Changing a nanobody against ribosomal protein L7Ae

The target is ribosomal protein L7Ae from Acidaminococcaceae.

Target sequence: MSEKDVAGALGLAQKAGKISSGDLGVKDALSGGKAKLLVIAADASPNTVKELKFLAEKASVPVISCMKRTELGLCIGKAPRAAVAVMDNGFAGLIMKKWNM

Starting nanobody, numbered sequentially along the chain: DVQLVESGGGVVQPGGSLRLSCVASGYISRNSPLGWYRQAPGKEREKVAHIVGNIFKFYADSAKGRFTISRDESKNTVYLQMNSLRPEDTAAYYCRAFDHFLSTSYWGQGTLVTVSS

Computed backbone of the complex, before any changes:
């Protein structure tokens, strides 16, 4: 299942120190040019989705919508997360491949 | 509204090359997946390649090493360079852009590629 493969890749990226999560962490990664991919939970609020997609567009950062907030947090060892930023092109490419395949 | 127009298809001998172009008329986010699908007679449509942003390129196994996807954002155009063509590559080739805001796809009308002796 594609969500399971994405969750595994996010876990590896977190272990490598290449994930930023939480509202402030994600926004800082987008504005600071560190984010390479934004993953938004499928059940994130409409206002959160609108805001984050706008910031990602400004930063030229691709976006995927994947997993519930609880699953997204769990795969990186955290409480539920509306979004995570992947800060590495290699992990970003891997995750997009697993989701779009 | 976004419209996608493919060109560059034709008839070519095995081992030959073709370059497909897809011009978009309208706004497509640089973060939207943009790429190529194909459908051979009697088969289901399949992904060939897509590009996200300016650096993330993805290929089906059948295309790896032979096809190259590229994008010229200034011309709102995506290209598929197809080398070492085989009869099995004969298909209608379709351009697709995915709008992640609306979760919907735009499709071109297709361009026909025929690889035969």
């Amino acid at each position: 299942m594609s969500e399971k493969d994405v969750a595994g890749a996010l876990g590896l990226a977190q272990k490598a120190g290449k994930i930023s999560s939480g509202d402030l962490g994600v926004k800082d990664a987008l504005s600071g040019g560190k984010a390479k991919l934004l993953v938004i939970a499928a059940d994130a609020s409409p206002n959160t989705v609108k805001e984050l997609k706008f910031l990602a567009e400004k930063a030229s950062v691709p976006v995927i919508s994947c997993m519930k907030r609880t699953e997204l947090g769990l795969c990186i060892g955290k409480a539920p997360r509306a979004a995570v930023a992947v800060m590495d092109n290699g992990f970003a490419g891997l995750i997009m491949k697993k989701w779009n395949m | 509204d976004v419209q996608l127009v493919e060109s560059g298809g034709g008839v070519v001998q095995p081992g030959g090359s073709l370059r497909l172009s897809c011009v978009a008329s309208g706004y497509i986010s640089r973060n939207s997946p943009l790429g190529w699908y194909r459908q051979a007679p009697g088969k289901e449509r399949e992904k060939v390649a897509h590009i996200v942003g300016n650096i993330f390129k993805f290929y089906a196994d059948s295309a790896k090493g032979r096809f190259t996807i590229s994008r010229d954002e200034s011309k709102n155009t995506v290209y598929l360079q197809m080398n070492s063509l085989r009869p099995e590559d004969t298909a209608a080739y379709y351009c697709r852009a995915f709008d992640h805001f609306l979760s919907t796809s735009y499709w071109g009308q297709g361009t026909l590629v025929t690889v035969s002796s």

All structures and binding outcomes described here are computer predictions, not measurements.

The first mutant is Y27R/S29R/F58K/F101Q. In the starting nanobody, Y27 and S29 of CDR1 hydrogen-bond to the target's E57, F58 of CDR2 lies against the target's G93, M96 and K97, and F101 of CDR3 rests on the target's K53. Computed binding goes down sharply, and the parent sequence stays as it is. The mutant has no reliable predicted placement, so its contacts cannot be read. One possibility is that lysine at 58 both removes a hydrophobic contact and brings positive charge near the target's K97, but any of the changes could be responsible.

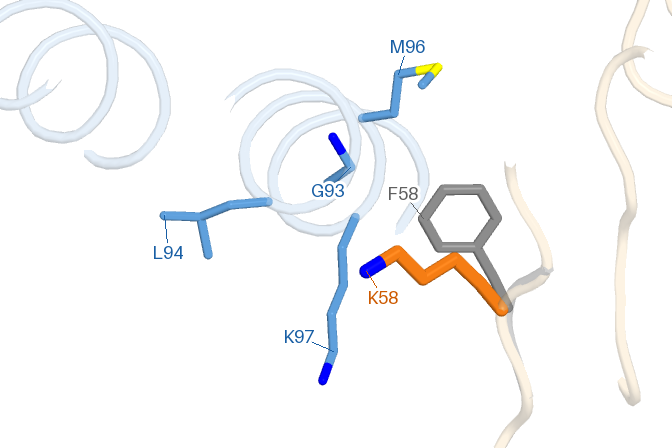
F58K, laid onto the parent's pose, is shown near the target's G93, M96 and K97, with the old side chain gray, the new one orange and target residues blue. Dashes in these pictures mark polar contacts in a single prediction; the text goes by what most predictions agree on, which may be fewer bonds.

Next comes S29R/N31W/I55T/F56S. Binder S29 bonds to the target's E57, while N31 hydrogen-bonds to E57 and the backbone of A56 and V61 and nestles against the S60–P62 loop. In CDR2, I55 has no consistent contact, and F56 covers the target's P62, N89, A92, G93 and M96. This mutant is predicted to bind far more weakly and is dropped. It has no trustworthy pose. Tryptophan may be too bulky for the space at 31, and serine too small and polar to replace the ring at 56, though the effects cannot be separated.

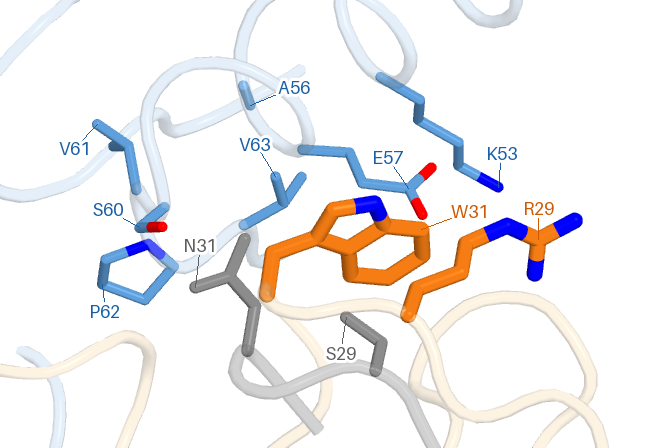
N31W and S29R are shown with the target's K53, A56, E57 and S60 to V63.

Y27F/R30G/F58L/F101Y alters all three CDRs. Binder Y27 bonds to the target's E57, R30 bonds to and leans on the target's S60, and F58 and F101 meet the target helices around M96 and K53, respectively. The predicted effect is strongly negative, so the starting sequence remains the parent. Again the binding geometry is uncertain. Several of these changes look conservative, but together they remove hydrogen-bonding groups from CDR1 and reshape hydrophobic contacts, which may be more than this interface can absorb.

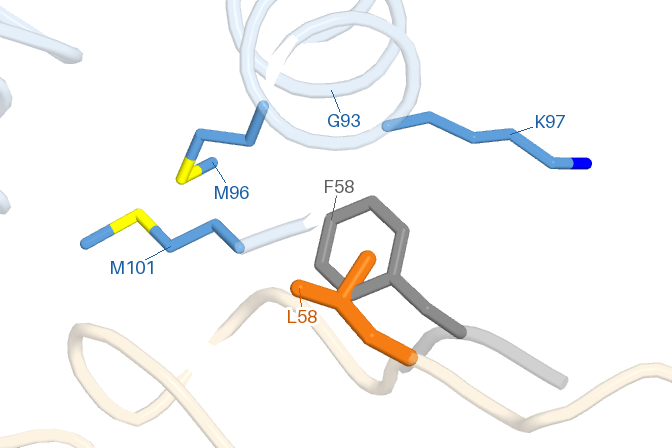
F58L is shown with the target's G93, M96, K97 and M101.

In Y27K/S29R/R30K/F56Y, the outgoing CDR1 residues bond to the target's E57 (Y27 and S29) and S60 (R30), and F56 covers the patch between the target's P62 and M96. Computed binding is about unchanged, and the changes are not kept. R29 forms a salt bridge with E57, but K27 makes no lasting contact and K30 only grazes S60. Y56 keeps most of the old ring's contacts and hydrogen-bonds to the target's N89. Elsewhere, binder F101 reaches the target's F54 and binder S103 bonds to its K53, while N31 loses its bond to E57 and V52 leaves M96. Gains and losses appear to cancel, and S29R, at least in this company, is tolerated.

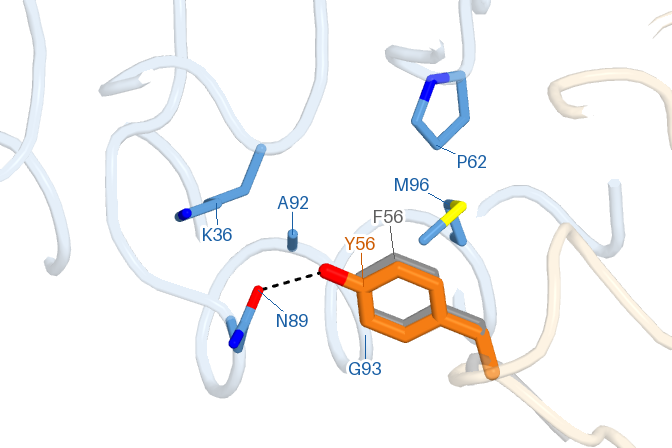
F56Y is shown with the target's K36, P62, N89, A92, G93 and M96.

N31M is a single change, at the CDR1 asparagine that bonds to the target's E57 and to the backbone of A56 and V61. It is expected to hurt binding badly and is discarded. No dependable complex emerges. Methionine is longer than asparagine and cannot donate side-chain hydrogen bonds, so it probably fits poorly where the target's helix turns into a loop and exposes its backbone.

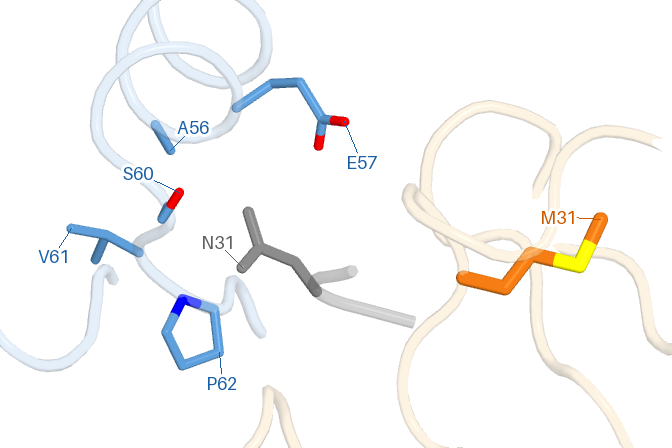
N31M, laid onto the parent's pose, is shown with the target's A56, E57, S60, V61 and P62.

The mutant Y27Q/F56L/F58Y/F101L changes the binder's aromatic contacts: Y27 with the target's E57, F56 and F58 with the helix carrying M96, and F101 with K53. Predicted binding falls steeply, leaving the parent in place. The pose is too uncertain to interpret. Leucine is hydrophobic but lacks a broad, flat face, so F56L is a plausible cause, though it is not tested alone.

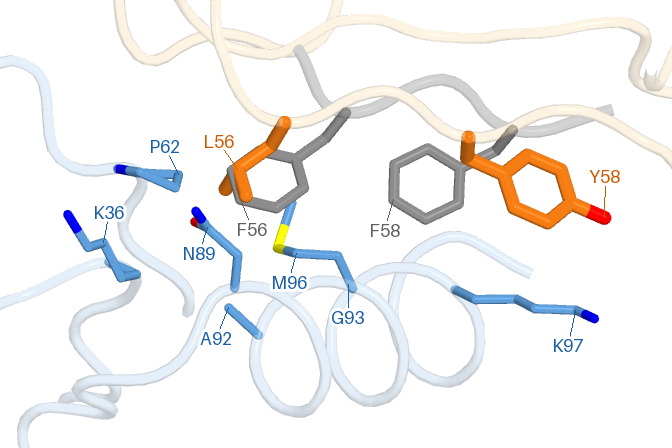
F56L and F58Y are shown with the target's P62, N89, A92, G93, M96 and K97.

R30S/N31T/H100T/F101I puts smaller residues into CDR1 and CDR3. Binder R30 bonds to the target's S60, N31 bonds along the target's A56–V61 stretch, the backbone of H100 bonds to the target's K53, and F101 rests on that same lysine. Computed binding goes up, and this mutant becomes the parent sequence. S30 only brushes S60, and T31 stays against S60, V61 and P62 without the old hydrogen bonds. T100 bonds to the backbone of the target's V63 and touches W99, while I101 meets K53 and V63. Binder R96 also gains a bond to the backbone of the target's M101, and binder F98 settles against W99. Compact, branched side chains may let CDR3 approach the target's strand, although no single change can take the credit. The asparagine's bonds at 31 are evidently dispensable here, which suggests that size was part of methionine's problem.

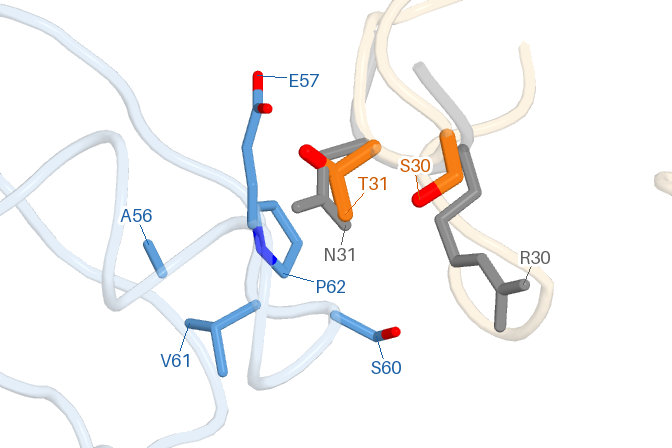
N31T and R30S are shown with the target's A56, E57, S60, V61 and P62.

G53S adds a small side chain to a CDR2 glycine that has no regular contact with the target. The predicted effect is neutral, and the parent keeps glycine. The serine just reaches the target's S60 and P62, apparently too lightly to matter.

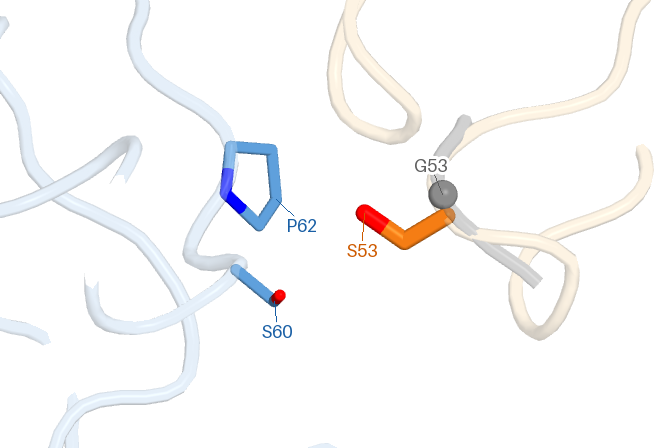
G53S is shown with the target's S60 and P62.

P33A changes a CDR1 proline that sits against the target's C-terminal M101. The mutant is predicted to bind more weakly and is set aside. Alanine still touches M101, but binder T31 shifts from the target's S60 and V61 toward V63, while binder R96 and T100 pick up contacts with the target's M101 and I64, respectively. Proline restricts the backbone, so it may help position CDR1 in this parent, though the contacts alone do not clearly explain the loss.

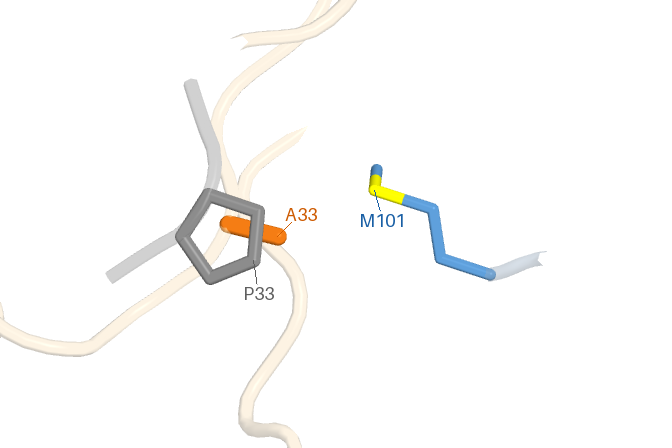
P33A is shown with the target's M101.

S103K lengthens a CDR3 residue that makes no persistent contact. This change is expected to help, and it joins the parent sequence. The lysine makes only glancing contact with the target's S65 and W99. Its long side chain may cover the edge of the interface, but such light contact does little to explain the gain.

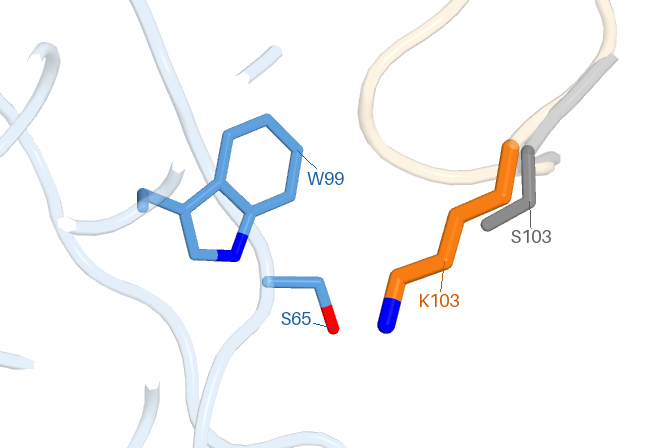
S103K is shown with the target's S65 and W99.

G53S is now made in the parent carrying K103, where the CDR2 glycine still has no regular target contact. Computed binding holds level, so glycine stays. As before, the serine skims the target's S60 and P62, seemingly tolerated without adding anything on its own.

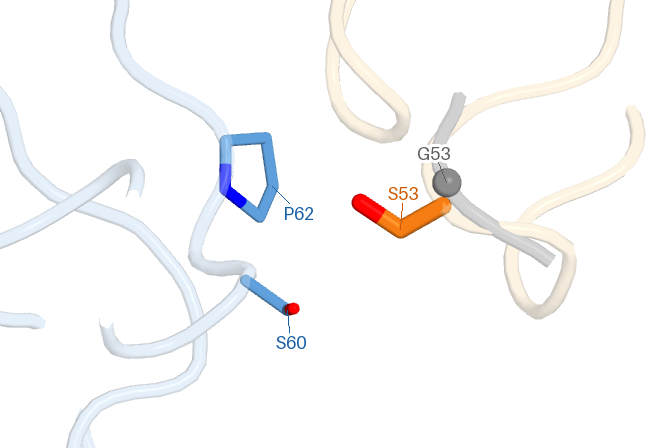
G53S is shown in the K103 background with the target's S60 and P62.

T31N/S32Y/I101F/K103L restores two starting residues and introduces two new ones. In the parent, T31 lies along the target's S60–P62 loop, S32 has no stable contact, I101 touches the target's K53, and K103 grazes the target's S65 and W99. The predicted effect is strongly negative, and the mutant is not kept. N31 regains bonds to the target's E57 and V61 backbone, and F101 spreads over the target's I40, V49, K53 and S65. Neither Y32 nor L103 engages the target, and binder R96 loses its bond to the M101 backbone. The larger ring may displace CDR3, and losing the lysine may contribute. New contacts at the changed positions do not guarantee a better predicted complex.

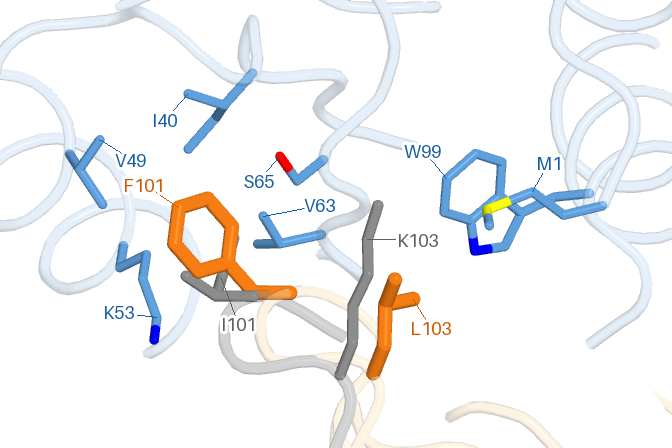
I101F and K103L are shown with the target's I40, V49, K53, V63, S65 and W99.

In P33W/F56N/I101T/K103Y, the outgoing binder residues touch the target's M101 (P33), the patch from P62 to M96 (F56), K53 (I101) and, faintly, S65 and W99 (K103). Computed binding drops a long way, and the parent is retained. The mutant cannot be placed with confidence. Asparagine at 56 and threonine at 101 both reduce hydrophobic surface, and tryptophan at 33 could crowd the target's C-terminus, so there are several possible causes.

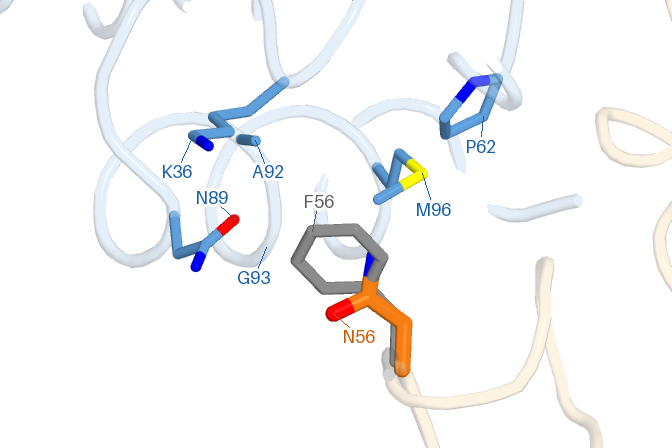
F56N, laid onto the parent's pose, is shown with the target's K36, P62, N89, A92, G93 and M96.

S32D/P33A/H50T/G53S combines changes in CDR1 and CDR2. Binder P33 and H50 both lie against the target's M101, while S32 and G53 make no sustained contact. The mutant is predicted to bind more tightly and becomes the new parent sequence. S53 now hydrogen-bonds to the backbone of the target's S60 and presses against P62. T50 keeps contact with M101, A33 only brushes it, and D32 has no steady partner. CDR1 also resettles: S29 rests on the target's E57, and S30 bonds to the E57 backbone and touches S60, while Y27 loses its bond to E57 and T31 leaves S60 and V61. Alone, P33A was predicted to hurt and G53S was neutral, so either S32D or H50T supplies the gain or the changes cooperate. Smaller residues at 33 and 50 may let the binder shift enough for S53 to make its bond.

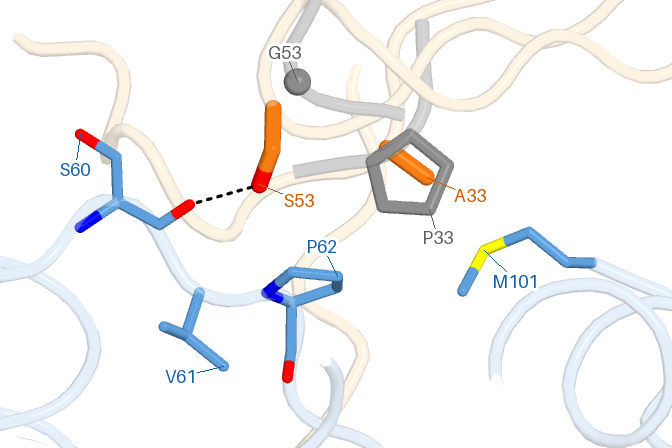
G53S and P33A are shown with the target's S60, V61, P62 and M101.

S53R replaces the CDR2 serine that bonds to the target's S60 backbone and touches P62. Computed binding goes down, so serine stays. Arginine still bonds to that backbone but lies against S60 instead of P62. Binder S29 loses its packing with the target's E57, T31 gains contact with P62, and I101 moves from the target's I40 toward K53. The long side chain probably nudges the binder out of a better fit.

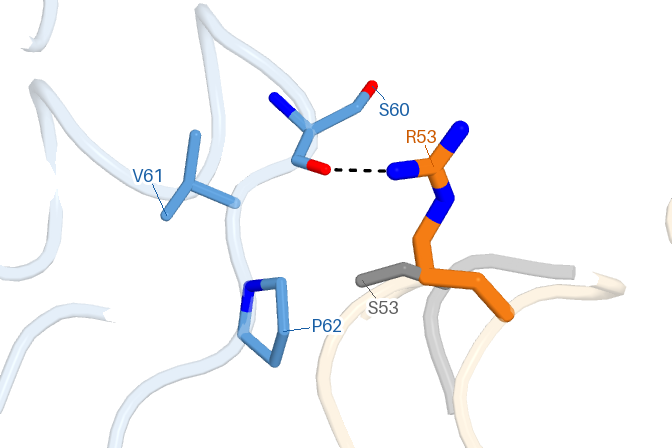
S53R is shown with the target's S60, V61 and P62.

Y27F removes the hydroxyl from a CDR1 tyrosine that now only grazes the target's E57. It makes no real difference to predicted binding and is not carried forward. Phenylalanine has no consistent target contact, which suggests that the hydroxyl contributes little in this parent.

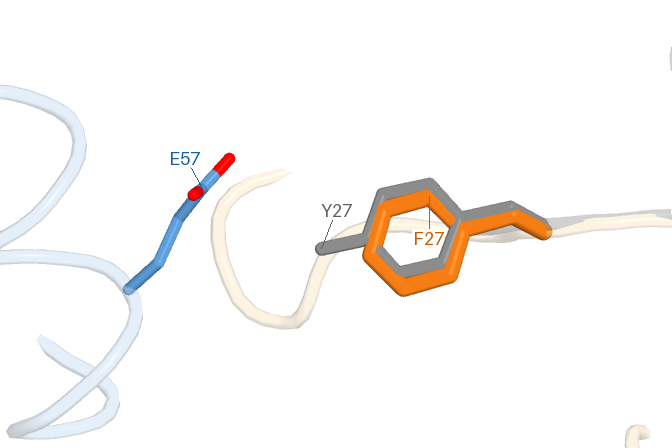
Y27F is shown with the target's E57.

F56M swaps the CDR2 ring covering the target's P62, N89, A92, G93 and M96 for a flexible hydrophobic chain. The mutant is predicted to bind much more weakly and is rejected. Methionine keeps P62, A92 and M96 but misses N89 and G93. Binder S29 and S30 lose packing against the target's E57 and S60, and framework K47 loses its bond to the target's N100 backbone. Y27 bonds to E57 again and CDR3 gains contacts with the target's I64 and M101, but these evidently do not compensate. A flat ring probably suits the shallow helix surface left by alanine and glycine. That reading also fits the tolerated tyrosine and the poor predictions for mutants carrying serine, leucine or asparagine here.

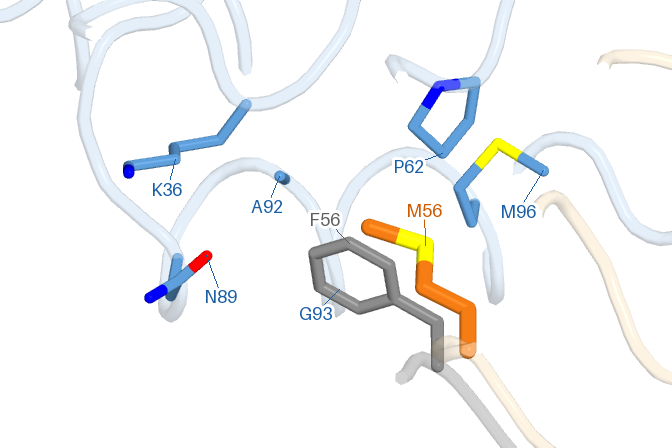
F56M is shown with the target's K36, P62, N89, A92, G93 and M96.

The best design overall carries R30S/N31T/S32D/P33A/H50T/G53S/H100T/F101I/S103K. It is predicted to bind far more tightly than the starting nanobody, with a confidently modelled interface.

Final sequence: DVQLVESGGGVVQPGGSLRLSCVASGYISSTDALGWYRQAPGKEREKVATIVSNIFKFYADSAKGRFTISRDESKNTVYLQMNSLRPEDTAAYYCRAFDTILKTSYWGQGTLVTVSS

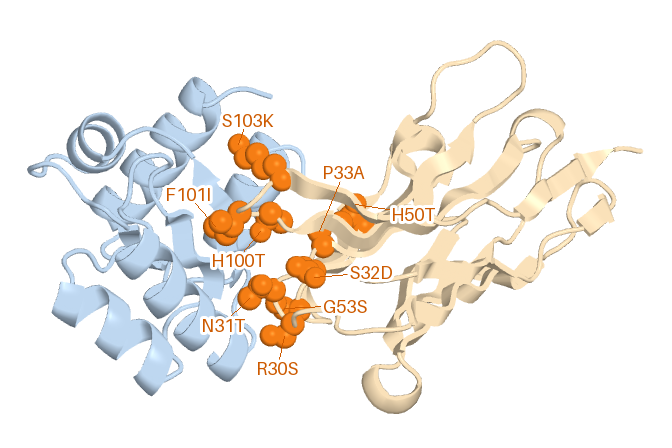
The final complex is shown with the target pale blue, the binder pale orange and the side chains that differ from the start as orange spheres.

Against this target, the predictions most clearly favor an aromatic ring at binder position 56, spanning the target's P62 and the helix from N89 to M96. Binder F58 lies beside it against the target's M96, K97 and M101. Every mutant that changed F58 fared badly in the predictions, though always with other changes, so keeping it is the cautious choice.

Along the target's A56–P62 stretch, the predictions favor small polar residues: serine at binder positions 29, 30 and 53 to bond with E57 and the exposed backbone, and a compact threonine at 31. In CDR3 they favor T100, bonding to the target's V63 backbone, and a medium-sized hydrophobic I101 against the target's I40, V63 and S65. Binder F98 meets the target's W99, D99 forms a salt bridge with the target's K53, and lysine is preferred to serine at 103. Binder K47 and T50 hold the target's C-terminal end.

The predictions argue against non-aromatic residues at 56, long or bulky ones at 31 and 53, and P33A without its accompanying changes. Most of the favored residues arrived in groups, so they are best supported as combinations.